Researcher: A tyrosine on a surface strand stands out at this site, offering a binder both its ring and its backbone. The target is a ricin B lectin domain-containing protein from an unclassified Nitrosospira, possibly just one domain of it.

Target: MSPVPKVIITSESLAIEAGPDMYCYAQVPNISNPHQQWRLIYYPEKDAVALLIDINNTTFALSALSGEKYPKLRQFIWDDSYLWRVAPLGGNLGIPTVRDQSHCLTWEGTKWAPGTKLQYWQWHDQGNQKWKVTR

Starting minibinder: MPRYDVNIFIAEDSGKPGEYVLFAGVQKTDPDGSKPVSKIFKVLVSDDDEDNYERVVEEALAKMRDAGFDDLDEVREELREELREFFAER

Modelled complex:
Amino acid sequence: MSPVPKVIITSESLAIEAGPDMYCYAQVPNISNPHQQWRLIYYPEKDAVALLIDINNTTFALSALSGEKYPKLRQFIWDDSYLWRVAPLGGNLGIPTVRDQSHCLTWEGTKWAPGTKLQYWQWHDQGNQKWKVTR
Amino acid sequence: MPRYDVNIFIAEDSGKPGEYVLFAGVQKTDPDGSKPVSKIFKVLVSDDDEDNYERVVEEALAKMRDAGFDDLDEVREELREELREFFAER
């Protein structure tokens, strides 16, 4: 059992929250909400992390498979689509998969608010791709 | 004096129980208007550091100084706070 403290992951002051449909959505940060509490496991051989979250006693990992626009929670497998890098991005962090580093975690659209869906999108220089990891 | 923006977090190391990796995302902004510089630094942490984690702090700062970052007193305090909280939650 890992004692590593859980973290919240935010962009534009909105936290990544696991939805009941296994997709992720922007919500007001709430460190007491277990659906916003992520665990990171670092894999040195890929220089990447798995982004894990526990839902109803099952551990899920964020993944972005080939051809998918929206990252989805799935049980972890050893695959580049389940492994995420942390890149410097203007004082914050960019988060692409090992599978496809031309895209990164992004809030969908141009008006970012609670309920905005998390997407996997090409890099640009707006704040909805710039992430902080905090407790 | 430069200004630093930091994001420090700790991940479990997949290959070694009781081992962790501290990530430090650091952006340096100089007052002379030059473009900010950002880098990610990684330092191994273990359960054995709980009683004295100053080794982790100084290793992180040494890596930052090797990359050309200086005047790191605020970053030192951020590192100490994060490690204190990490070990207190265990």

Modeller: Every structure and outcome here is computed, and none is measured. That tyrosine is target Y42. Binder strand 1 pairs with its backbone, the binder's sheet covers a hydrophobic patch around target L40, V86 and L93, and glutamates on helix 2 meet target R135. Residues belong to the binder unless assigned to the target, and the reference is the best design so far.

Researcher: What about S14→A/G25→V? Loop residue S14 hydrogen-bonds to target Y42's backbone and touches Y43, while G25, on strand 2, has no consistent partner.

Modeller: This design is superior by the score and becomes the reference. A14 keeps the backbone pairing, and V25 reaches target P88 and L93. Covering those nonpolar residues probably helps, though neither change appears alone.

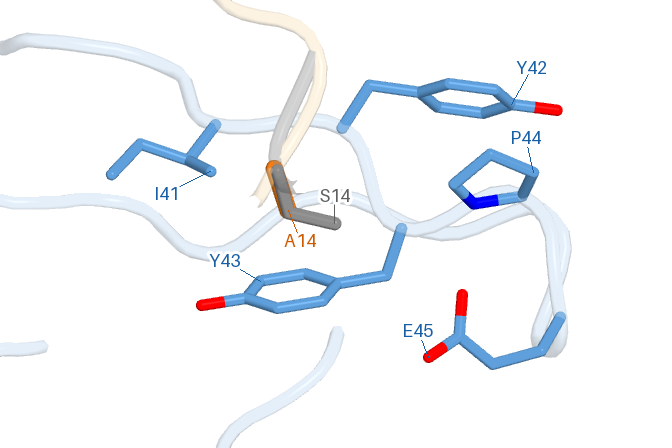
S14→A near target Y42 and Y43, with the old side chain gray, the new one orange and target residues blue. Dashes in these pictures mark polar contacts in a single prediction; only those that persist from model to model count as bonds in the text.

Researcher: And F23→W/V25→P, on strand 2? F23 rests against target Y42 and V86, and V25 against target P88 and L93.

Modeller: Far inferior by the score. W23 adds target V49, but P25 loses target P88. Proline lacks the backbone NH used in sheet pairing, so it may distort the strand; tryptophan could also crowd the patch.

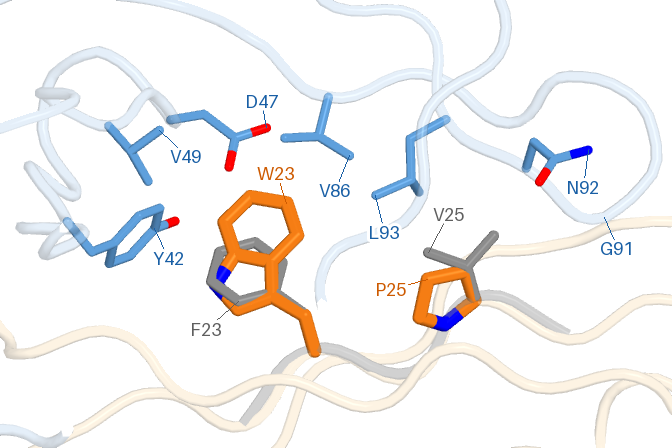
F23→W and V25→P beside target Y42, V49, V86 and L93.

Researcher: Take Q27→E/R90→Q. Q27 lies over target G90 and G91, and the terminal R90 only grazes target P3.

Modeller: The score is essentially level, so the reference stays. E27 retains target G90, and Q90 meets target S2 and P3. These peripheral positions seem tolerant of a different charge.

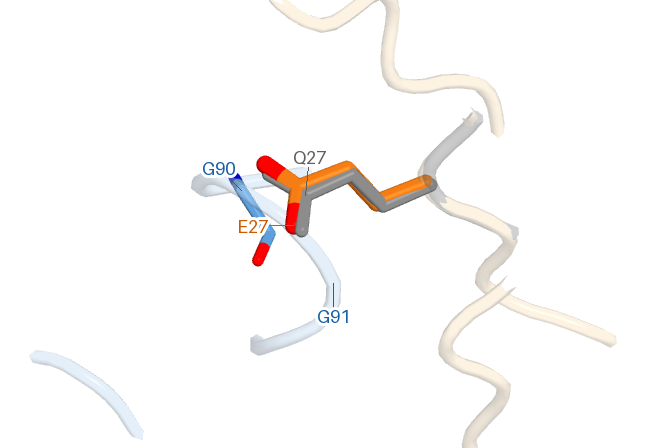
Q27→E next to target G90 and G91.

Researcher: How does F9→I/K42→F/E89→V fare? F9, on strand 1, contacts target L40, L93 and V133. K42, on strand 3, touches target Y42 and forms a salt bridge with its D47, while E89 bridges to target R135.

Modeller: By the score, it is much inferior. I9 no longer reaches target L40, both salt bridges vanish, and N7 loses target K132 and V133. Any of these losses could contribute.

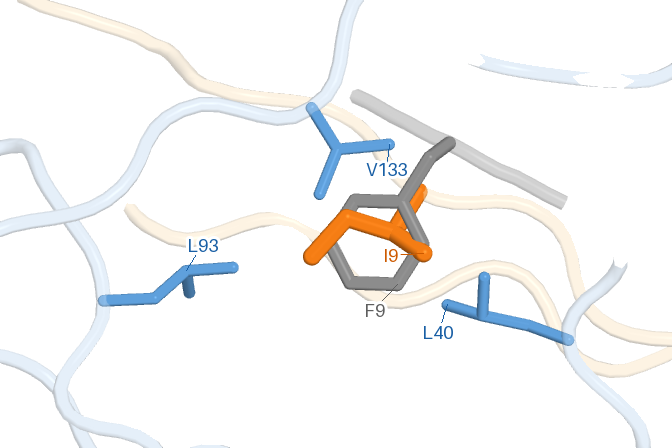
F9→I among target L40, L93 and V133.

Researcher: Consider F9→W/E12→I/K39→Y. F9 sits in that same patch, E12 touches target V4 and I41 and pairs with the backbone of target L40 and Y42, and K39 brushes target P88.

Modeller: It comes out heavily inferior by the score. W9 and Y39 keep their predecessors' partners, but I12 loses the backbone bond to target L40. Bulk at position 9 or branching at 12 may disturb the strand pairing.

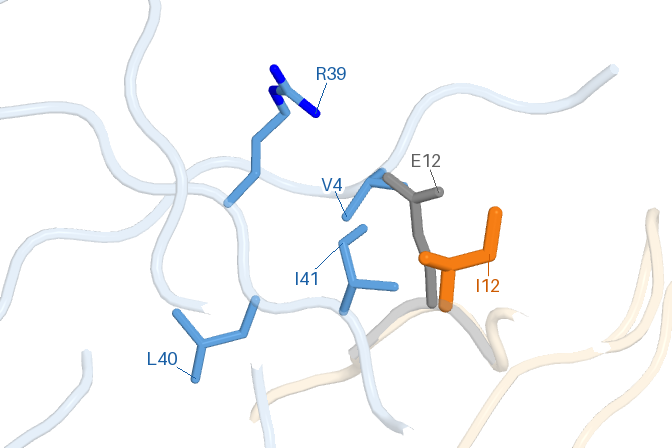
E12→I near target V4, L40 and I41.

Researcher: What happens with A11→F/V21→I/V25→A? A11 faces target L40, V21 touches target Y42, and V25 covers target P88 and L93.

Modeller: The score marks it as far inferior. F11 extends to target V49 and V86, yet F9 loses target L40 and N7 loses target V133. I21 keeps its partner, while A25 reaches only target G91. The new ring may displace strand 1 just as alanine uncovers the patch.

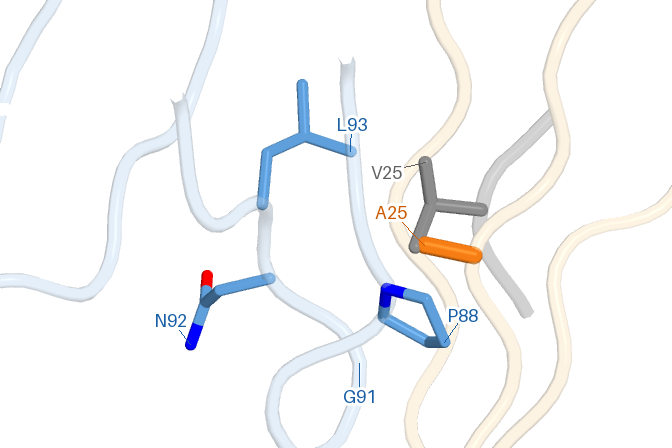
V25→A beside target P88, G91 and L93.

Researcher: Then F9→E/V25→S/I40→F? F9 and V25 share target L93, and I40, on strand 3, lies against target V86 and P88.

Modeller: Greatly inferior by the score, and the binder cannot be placed reliably, so there are no contacts to interpret. Putting a charge and a hydroxyl against a nonpolar surface is a plausible cause.

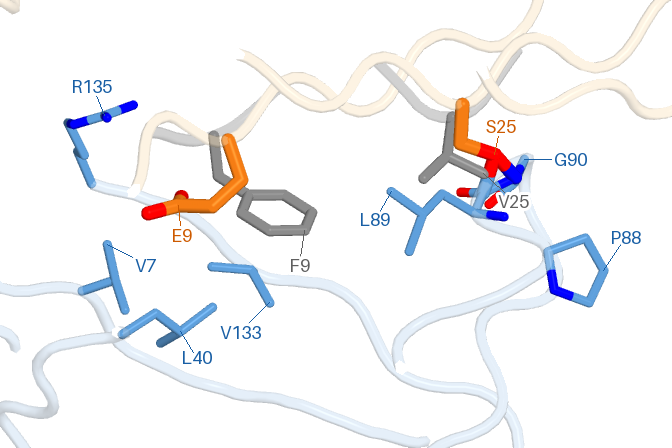
V25→S and F9→E, with target L40, P88 and V133.

Researcher: What of V25→Y/F86→Y? V25 touches target P88 and L93, and F86, on helix 2, touches target P5.

Modeller: It roughly ties with the reference. Y86 keeps its partner. Y25 adds target G91 and N92 and hydrogen-bonds to that loop's backbone. There seems to be room for a ring, but the added contacts bring no evident gain.

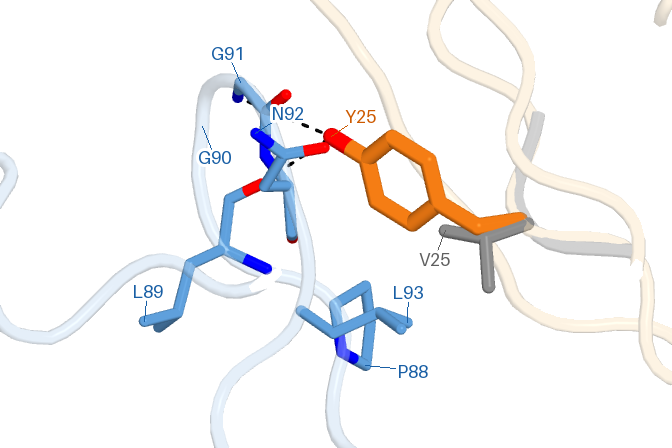
V25→Y along the target stretch from P88 to L93.

Researcher: Take N7→S/A11→V/F23→A. N7 touches target K132 and V133, bonding to the latter's backbone. A11 meets target L40, and F23 meets target Y42 and V86.

Modeller: This one is inferior by the score, by a wide margin. S7 merely skims target G91, and A23 has no lasting partner. V11 keeps target L40, but F9 loses it. Removing the ring at 23 probably leaves a gap, although the changes cannot be separated.

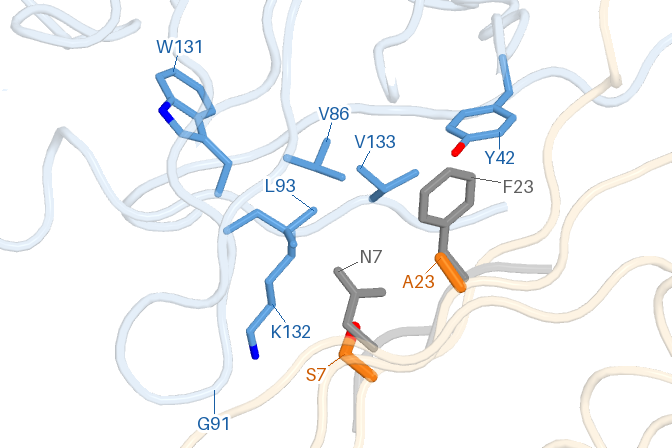
N7→S and F23→A, with target Y42, V86, K132 and V133.

Researcher: And Q27→Y/E89→D? Q27 covers target G90 and G91, and E89 pairs with target R135.

Modeller: The score hardly moves. Y27 covers the same glycines, while D89 keeps the salt bridge and touches target P5. The shorter acid apparently suffices.

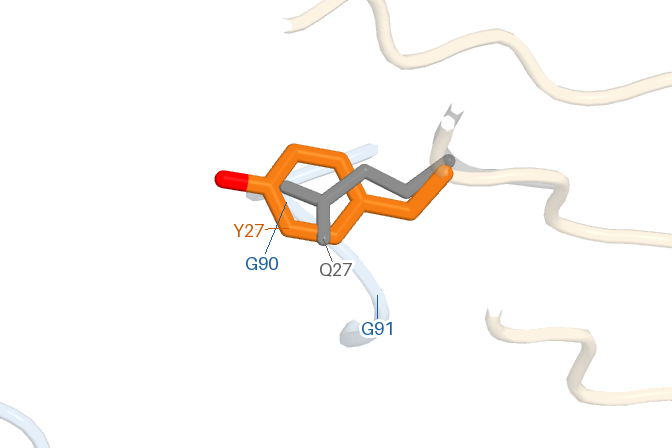
Q27→Y over target G90 and G91.

Researcher: How about A11→Y/F23→D, where A11 contacts target L40 and F23 contacts target Y42 and V86?

Modeller: By the score, the result is far inferior. Y11 spreads onto target Y42 and V49, D23 only brushes target V86, and N7 loses its partners. A ring at 11 evidently does not make up for an acid replacing the ring at 23, and may itself push strand 1 aside.

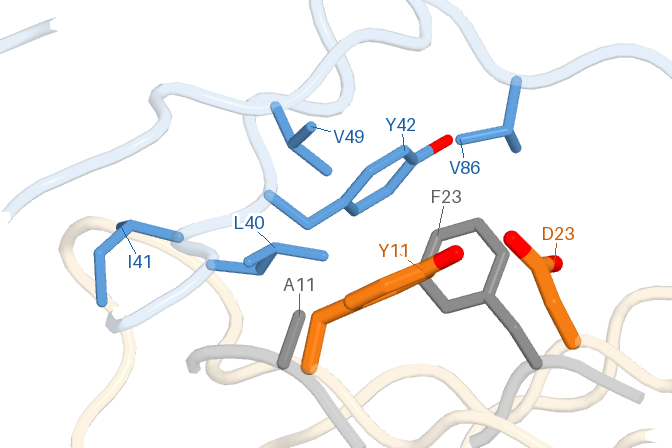
A11→Y and F23→D beside target L40, Y42, V49 and V86.

Researcher: Consider D13→I/Q27→E/I40→V. D13, on strand 1, grazes target Y42 and P44. Q27 lies over target G90 and G91, and I40 against target V86 and P88.

Modeller: The score rates it superior, and all three changes enter the reference. I13 settles against target P44, while E27 and V40 keep the same partners. F9 gains target V86, F23 gains target V49, and Y20 gains target V4. A nonpolar neighbour for the proline and a smaller residue at 40 may let the sheet sit closer, but neither is isolated.

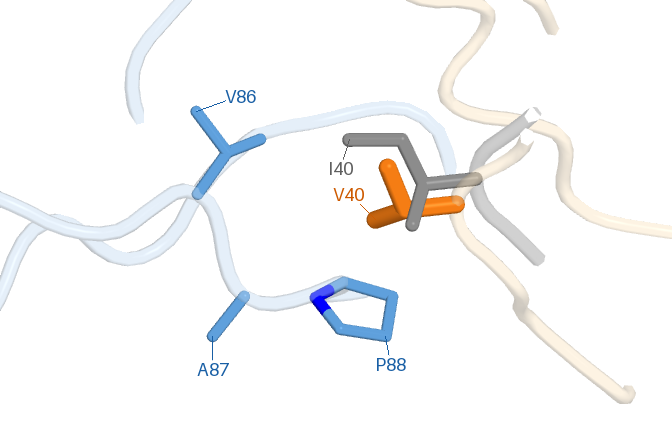
I40→V against target V86, A87 and P88.

Researcher: What does A14→V/E27→Q do? A14 pairs with target Y42's backbone and touches Y43, and E27 covers target G90 and G91.

Modeller: It is about even with the reference. V14 adds target I41, and Q27 keeps only target G90. This suggests that the charge at 27 contributes little to the preceding gain.

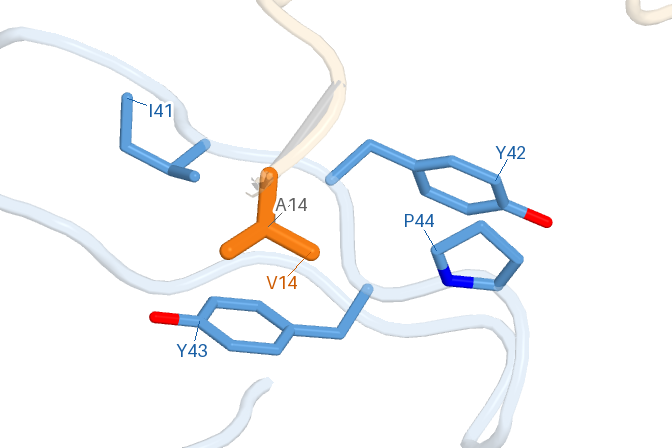
A14→V near target I41, Y42 and Y43.

Researcher: And I13→Y/V25→F/D70→E? I13 touches target P44, V25 touches target P88 and L93, and loop residue D70 has no regular target partner.

Modeller: Neither superior nor inferior by the score. Y13 adds target Y42, F25 adds target G91 and N92, and E70 stays uninvolved. F9 and V40 both lose target V86, so the gains may be offset.

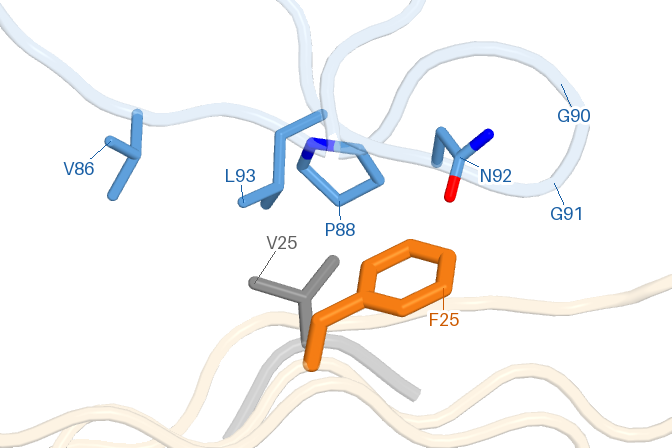
V25→F beside target P88, G91, N92 and L93.

Researcher: Take F9→L/A14→I/R90→K. F9 contacts target L40, V86, L93 and V133. A14 meets target Y42 and Y43, and R90 meets target P5.

Modeller: The score is much the same. L9 keeps all of F9's partners, I14 adds target I41, and K90 stays by target P5. N7 shifts its hydrogen bonding to target G91 and N92. Leucine appears to fill the patch adequately, whereas isoleucine, in the earlier setting, misses target L40.

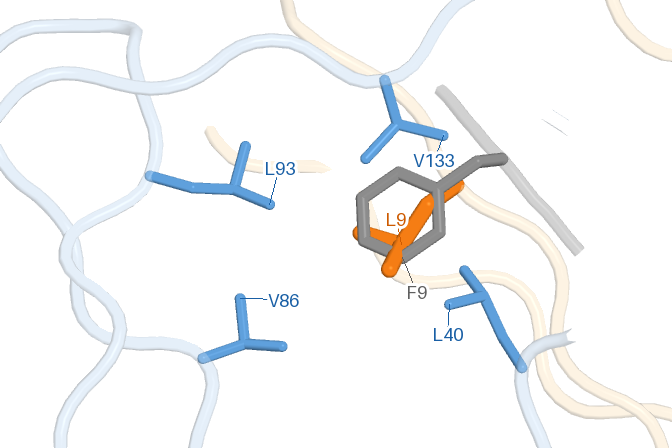
F9→L among target L40, V86, L93 and V133.

Researcher: What about V21→T/V25→W, with V21 against target Y42 and V25 against target P88 and L93?

Modeller: It holds level by the score. T21 keeps its partner, and W25 hydrogen-bonds to the backbone of target L89 and N92. F9 and V40 again lose target V86, so this ring may simply trade one contact for another.

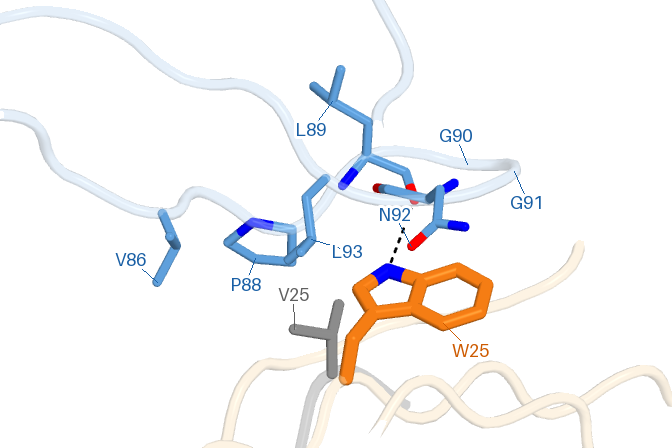
V25→W along target P88, L89, N92 and L93.

Researcher: And I10→L/I13→V/E82→M? I10 skims target V4, I13 touches target P44, and E82, on helix 2, forms a salt bridge with target R135.

Modeller: There is no real difference by the score. L10 brushes target L40, V13 keeps target P44, and M82 gives up the bridge. E85 and E89 still pair with that arginine, which probably makes E82 dispensable.

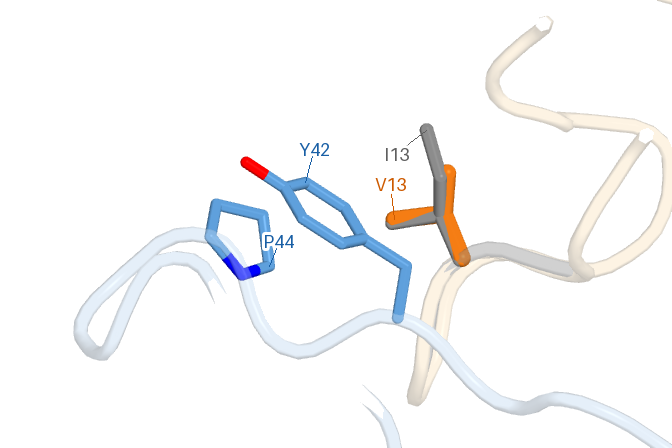
I13→V near target Y42 and P44.

Researcher: Which design is best overall?

Modeller: The one carrying D13→I/S14→A/G25→V/Q27→E/I40→V. It is superior to the start by the score, and its interface is predicted with confidence.

Its sequence: MPRYDVNIFIAEIAGKPGEYVLFAVVEKTDPDGSKPVSKVFKVLVSDDDEDNYERVVEEALAKMRDAGFDDLDEVREELREELREFFAER

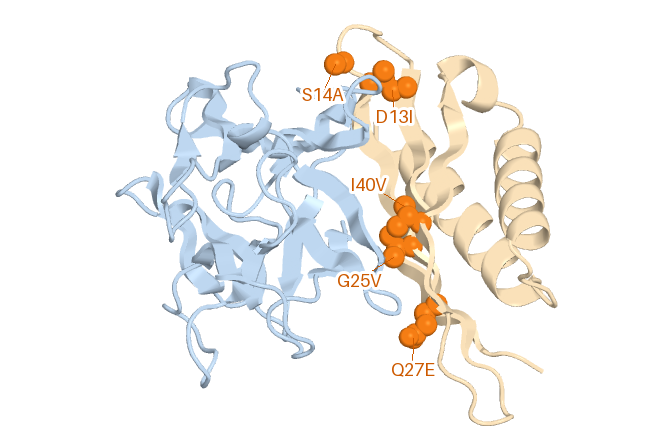
The final complex, with the target pale blue, the binder pale orange and side chains that differ from the start as orange spheres.

Researcher: What does this target want from a binder?

Modeller: The predictions favor backbone pairing from positions 12 and 14 to target L40 and Y42, beside a closely fitted hydrophobic face. That means phenylalanine or leucine at 9, alanine at 11, phenylalanine at 23 against target Y42, and valine at 40. Position 25 favors valine over target P88 and L93, with aromatics tolerated but no better. Position 13 suits a hydrophobic or aromatic residue against target P44, while 14 and 27 are permissive. The best design also keeps N7 by target V133, K42 paired with target D47, and acids around target R135.

The predictions disfavor enlarging 11, replacing F23, putting proline, alanine or serine at 25, and bringing charge into the hydrophobic patch. Each of those changes comes bundled with others, so the warnings are inferences rather than isolated effects.